Target, a CAP domain-containing protein (possibly a single domain) from an unclassified Thioalkalivibrio: MQGGVLQKVIEGRPATGLGVALMMLNGCASTPPGHPLAEEINDYREARGLPAIPWSPALAKVAEVHLADIEAHDPTARECSLHSWSDKGPWTSCCYRADDPASAQCMRDKPRELIDDAYPHSGFEIVAWRSEAMSEATALAIWRRSPAHDAVLANEGVWASRDWQALGAALSDEHAVVWFGQEPDPMSD

Starting design, a 66-residue minibinder: MRFRLEPDDYVKYYRSGNFRVYEVERDGKKYYVVFRGNKPPIIIPADKKPTFEKDDDFLEIEVEEE

Backbone model:
Amino acid sequence: MQGGVLQKVIEGRPATGLGVALMMLNGCASTPPGHPLAEEINDYREARGLPAIPWSPALAKVAEVHLADIEAHDPTARECSLHSWSDKGPWTSCCYRADDPASAQCMRDKPRELIDDAYPHSGFEIVAWRSEAMSEATALAIWRRSPAHDAVLANEGVWASRDWQALGAALSDEHAVVWFGQEPDPMSD
Amino acid sequence: MRFRLEPDDYVKYYRSGNFRVYEVERDGKKYYVVFRGNKPPIIIPADKKPTFEKDDDFLEIEVEEE
Repeated sequence: MQGGVLQKVIEGRPATGLGVALMMLNGCASTPPGHPLAEEINDYREARGLPAIPWSPALAKVAEVHLADIEAHDPTARECSLHSWSDKGPWTSCCYRADDPASAQCMRDKPRELIDDAYPHSGFEIVAWRSEAMSEATALAIWRRSPAHDAVLANEGVWASRDWQALGAALSDEHAVVWFGQEPDPMSD
Repeated sequence: MRFRLEPDDYVKYYRSGNFRVYEVERDGKKYYVVFRGNKPPIIIPADKKPTFEKDDDFLEIEVEEE
């Protein structure tokens, strides 16, 4: 029987306060949203007196897809930054460059391009690469040493007017990819 | 010091802002040559096993000091 006992669980309904307490213990606070890298970022924010950024399954998917594109297709060849996207996937390719204003729109559009209604808002990315093994701690250290990236992590500078409402992350042996959104993930219930 | 990069010397190319890293071999030894815009390049013997780290603003290079 492939789990037919599930019907019997219904019959065994919690009788009183013990059942309620057990349901509260099973109630999901222990079902972690996210990723250890997102936890590391939120620990850093807590140490600075900032609210935690809610996990976003949608932005996590964007991070996973971009990390895979970077590693499989190397969209950073030549003059393109780590925010670039190859022409090998179902998205608009781009060569993201700080001196090209049009390329900045590429980043902002990616959540809508990849996951449609799941996150119909702008996204913002930070990325790190390391020639040795990457870890959550080394990724955070790389970004903290960069004033512009530290400002993203901490909602400072141009980011100070609105708290981040969505966070997604992916990590590999060489790369760390994090996406931020200023709007809540509709699916992050 | 004078550098001549030839087509066969491009074994590694990496860009972040104005940085380009080449791995070249001369007289049986390998080197990383890091160009920084118009500044003099940095030359790191590969046997020092440098660690490279970057984000979209910086390239950092760590070499263990002995």

The site includes a target strand carrying Trp129 and Arg130, helical residues Ile142, Arg145 and His149, and loops bearing Thr76, Leu82 and Ser131. Binder Phe52 and Lys54 begin with backbone hydrogen bonds to target Ser131 and Trp129, respectively. All structures and binding effects here are computed, and none has been tested experimentally.

## Variant 1

How do V21I and K54S change the starting design?

Prediction: The variant ranks better and becomes the current lead. The larger Ile21 reaches target Trp129, plausibly adding hydrophobic contact. Ser54 gives up lysine's packing against target Leu82 and Trp129 but keeps the backbone bond, and the binder repositions.

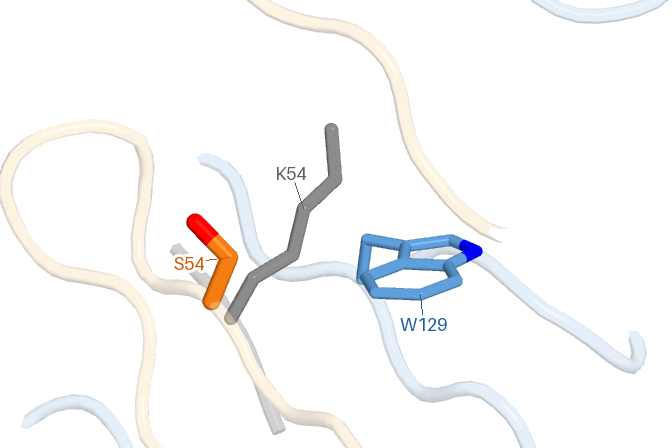
K54S near target Trp129, old binder overlaid on the new pose, with the old side chain gray, the new orange and target residues blue. These views use one predicted model apiece and draw its polar contacts as dashes; the text goes by what most predictions agree on, which may be fewer bonds.

## Variant 2

What follows from F52K and D55S?

Prediction: A large loss. The variant cannot be placed reliably. In the current lead, Phe52 lies against target Trp129 and Ser131, while Asp55 hydrogen-bonds to target Ser146 and His149. Replacing an aromatic ring with a charge may be costly, though neither substitution is isolated.

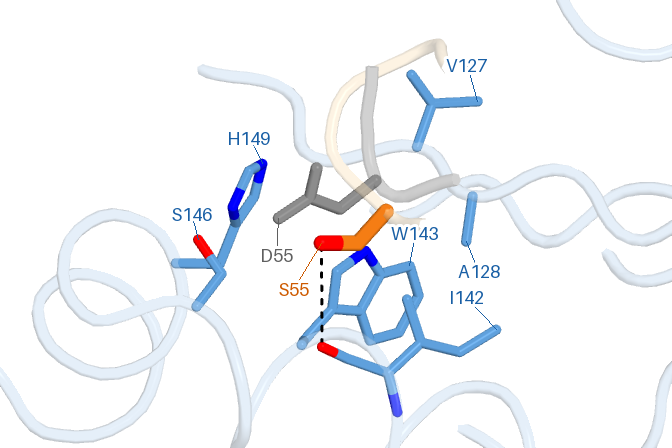
D55S with target Ile142, Ser146 and His149.

## Variant 3

How does the binder fare with D57V and E60P?

Prediction: It ranks far worse. No dependable binding arrangement emerges. Asp57 normally rests against target His149, and Glu60 pairs with target Arg145. Proline removes that charge and may also distort the binder's strand.

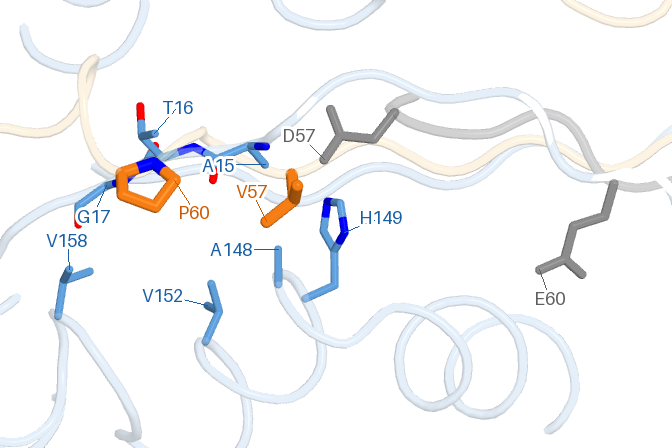
D57V and E60P overlaid on the earlier pose, with target Ala148 and His149.

## Variant 4

What happens with F58L and L59Q?

Prediction: The calculation strongly disfavors them. The binder's position becomes uncertain. In the current lead, Phe58 contacts target Ser146, while Leu59 only grazes target Trp129. A polar residue at 59 might unsettle the binder's own fold.

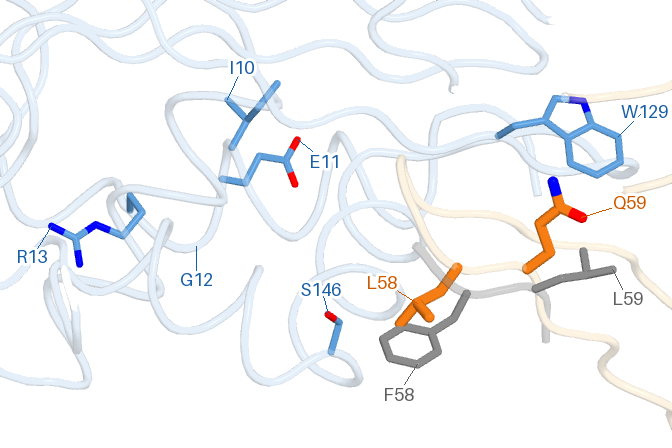
F58L and L59Q with target Trp129 and Ser146.

## Variant 5

Where do R36L, P50K, S54R and E60Y leave the design?

Prediction: It ranks worse. Arg54 adds packing against target Leu82 and Trp129, while Tyr60 touches target Arg145 without glutamate's salt bridge. Leu36 and Lys50 make no lasting target contact. The binder moves, and its Tyr14 leaves target Leu82, so the added contact comes with losses elsewhere.

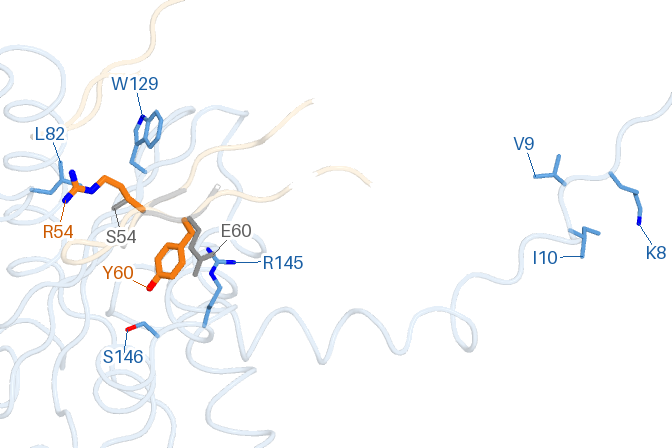
S54R and E60Y with target Leu82, Trp129 and Arg145.

## Variant 6

What is the effect of Y14F and R15S?

Prediction: A gain, and both carry forward. Phe14 contacts target Leu82 and Trp129 just as tyrosine does, suggesting that the ring is what matters. Ser15 forfeits a salt bridge to target Asp74 but still hydrogen-bonds to target Thr76. Binder Arg20 also pairs with target Glu79, perhaps compensating.

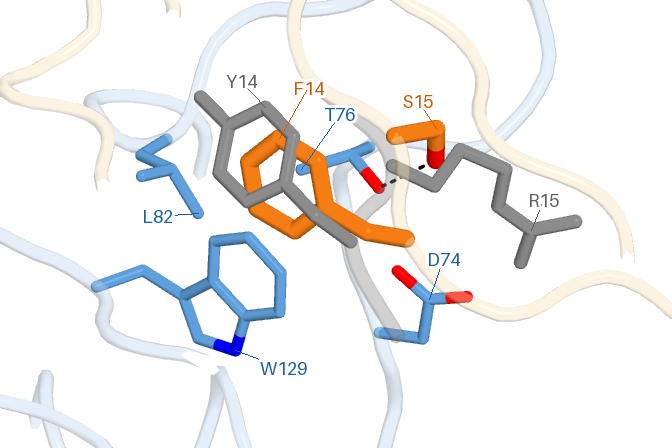
R15S and Y14F with target Asp74, Thr76, Leu82 and Trp129.

## Variant 7

How do I21T, E53L, S54G and D57S compare?

Prediction: The variant is predicted to bind much more weakly. Thr21 loses contact with target Trp129. Leu53 still touches target Arg130 and Ile142 but cannot form glutamate's salt bridges to Arg130 and Arg145. Gly54 keeps the backbone bond, and Ser57 trades target His149 for a hydrogen bond to Ser146. Lost charge pairing and hydrophobic contact probably both contribute.

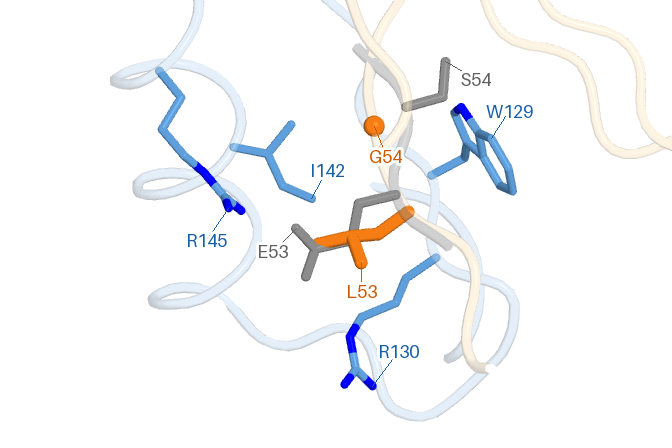
E53L and S54G with target Trp129, Arg130, Ile142 and Arg145.

## Variant 8

What comes of K12I, Y13W, S16H and N18Q?

Prediction: A loss. Ile12 exchanges a salt bridge to target Asp74 for contact with Trp129, and Trp13 leaves target Trp129 and Ser131 for Arg78. His16 drops serine's bond to the target Leu82 backbone, while Gln18 loses a faint contact with target Glu79. Bonds to target Thr76 and Cys80 also disappear, suggesting that this loop needs its polar partners.

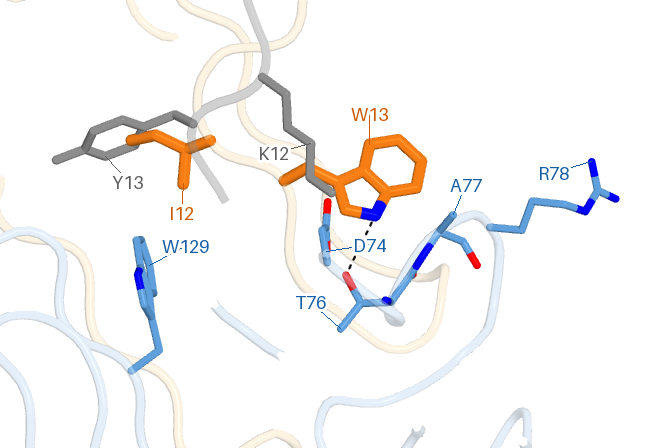
Y13W and K12I with target Asp74, Arg78 and Trp129, old binder overlaid on the new pose.

## Variant 9

How are D56G and D57L judged?

Prediction: They are disfavored. Asp56 hydrogen-bonds to target Ser81 and the Leu82 backbone, whereas glycine, with no side chain, only brushes them. Leu57 has less contact with target His149 than aspartate does. This binder loop appears better served by short polar side chains.

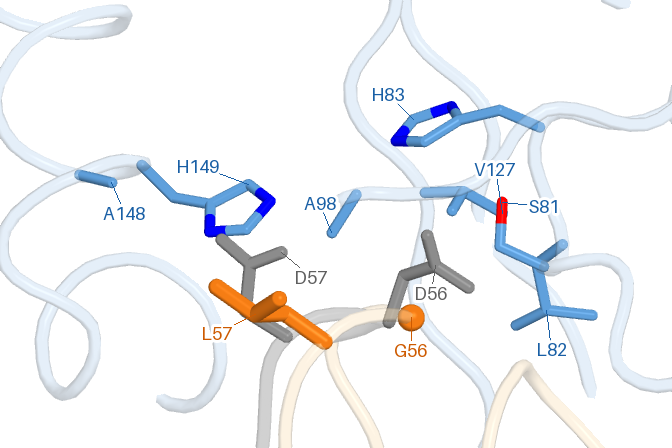
D56G and D57L with target Ser81, Leu82 and His149.

## Variant 10

What do F52Y and L59R do together?

Prediction: They rank far worse. The modeled complex is too uncertain to interpret. One substitution adds a hydroxyl to the ring beside target Trp129, and the other replaces a hydrophobic strand residue with a charge. Either could be responsible.

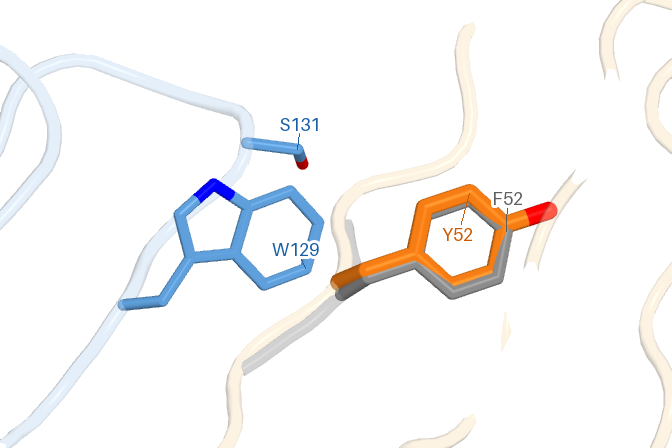
F52Y with target Trp129 and Ser131.

## Variant 11

And if L59R accompanies P50A?

Prediction: The loss is large. Ala50, like proline, only skims target Ser131, and Arg59 loses leucine's slight contact with target Trp129. Such marginal contacts explain little. Every variant replacing Leu59 ranks far worse, hinting at a structural role, although it never changes alone.

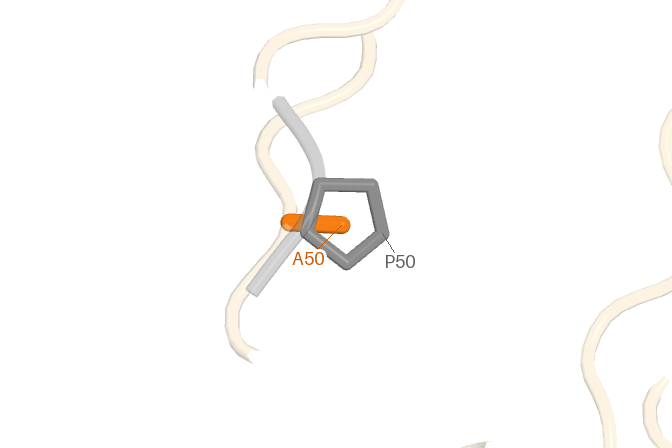
Close-up of P50A, with no target residue near enough to draw.

## Variant 12

What if F52Y is paired with N18S?

Prediction: The variant ranks worse. Tyr52 preserves phenylalanine's contacts with target Trp129 and Ser131, while Ser18 loses a glancing contact with target Glu79. These contacts leave the result unexplained, but the milder loss than in variant 10 adds to the suspicion about L59R.

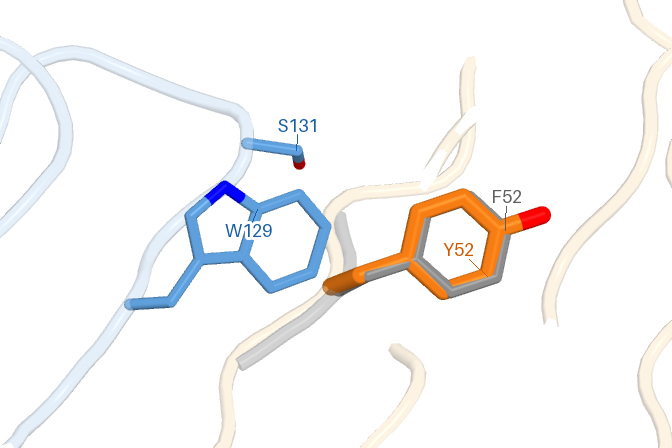
F52Y beside target Trp129 and Ser131.

## Variant 13

How does the calculation treat D55A and E60W?

Prediction: It favors them, making this the current lead. Ala55 sheds side-chain hydrogen bonds to target Ser146 and His149 yet stays against His149. Trp60 trades the salt bridge for packing against target Gln7, Val9 and Arg145. As the binder resettles, its Asp57 bonds to target Ser146 and its Phe58 reaches target Ile142. The broad indole may help, but the loss in variant 5, with Tyr60, suggests that an aromatic here is no guarantee.

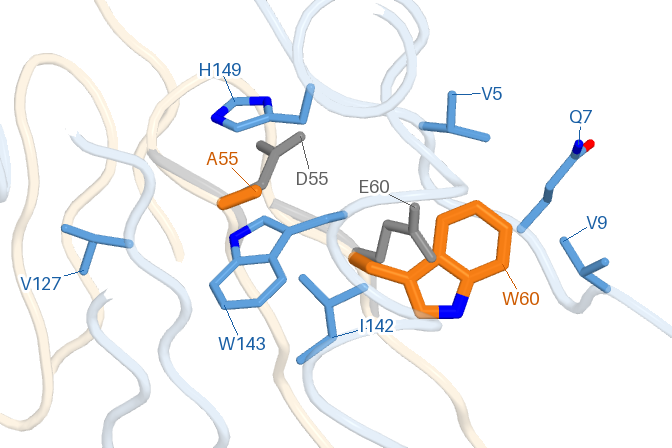
D55A and E60W with target Gln7, Val9 and His149, old binder overlaid on the new pose.

## Variant 14

What results from R4E, L5V, S16N and E62T?

Prediction: Binding is expected to be tighter, and all are kept. Asn16 maintains serine's contact and hydrogen bond with target Leu82, while positions 4, 5 and 62 make no persistent target contact. The binder shifts, and its Asp56 bonds to target His83. The substituted residues' own contacts do not explain the gain.

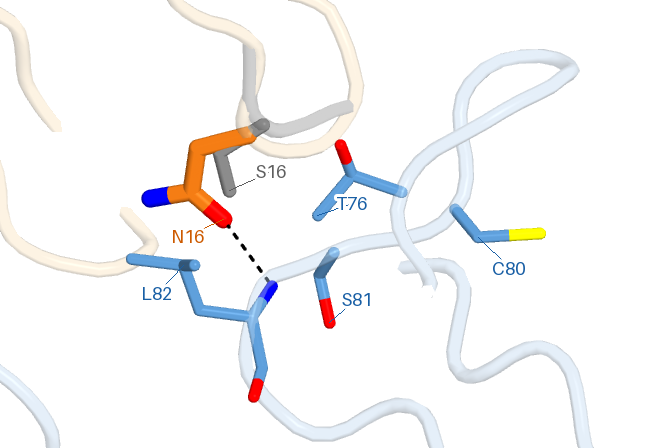
S16N with target Thr76, Cys80, Ser81 and Leu82.

## Variant 15

Where do K12R and K39E rank?

Prediction: About level with the current lead, which stays. Arg12 reproduces lysine's salt bridge to target Asp74 and hydrogen bond to Thr76, so either positive residue seems to serve. Position 39 has no stable target contact before or after.

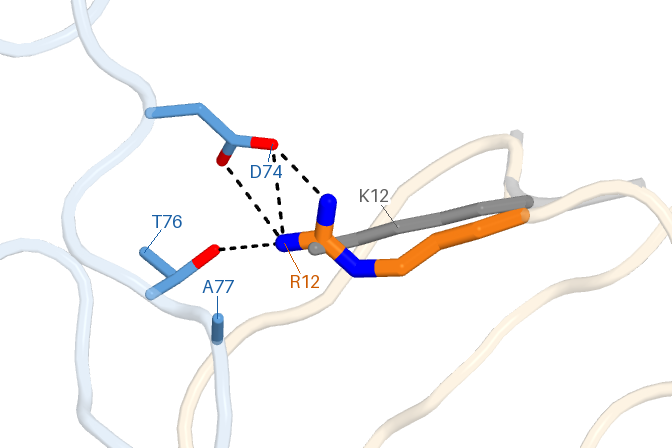
K12R with target Asp74 and Thr76, old binder overlaid on the new pose.

## The resulting design

Variant 14 is the best overall and ranks far above the start, with a confidently modeled interface. It carries R4E, L5V, Y14F, R15S, S16N, V21I, K54S, D55A, E60W and E62T.

Final sequence: MRFEVEPDDYVKYFSNGNFRIYEVERDGKKYYVVFRGNKPPIIIPADKKPTFESADDFLWITVEEE

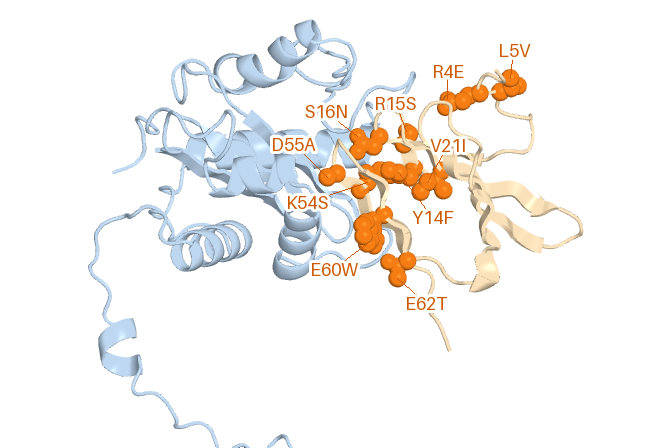
The final complex, with the target pale blue, the binder pale orange and side chains changed from the start as orange spheres.

## What the predictions favor

Because substitutions come in groups, individual preferences remain inferences. The predictions favor surrounding target Trp129 with aromatic or hydrophobic side chains at binder positions 13, 14, 21 and 52, while the backbone at 52 and 54 bonds to target Ser131 and Trp129. Small residues suffice at 54 and 55.

Binder Glu53 complements target Arg130 and Arg145, and Phe58 and Trp60 also lie against Arg145. Binder Asp56 and Asp57 supply hydrogen bonds to target His83, His149 and Ser146. The target loop from Asp74 to Leu82 suits positive residues at binder positions 12 and 20 and compact polar ones at 15 and 16.

The calculations argue against removing the acids at 53, 56 and 57, replacing Phe52, placing proline at 60, or making Leu59 polar or charged, even though that leucine hardly meets the target.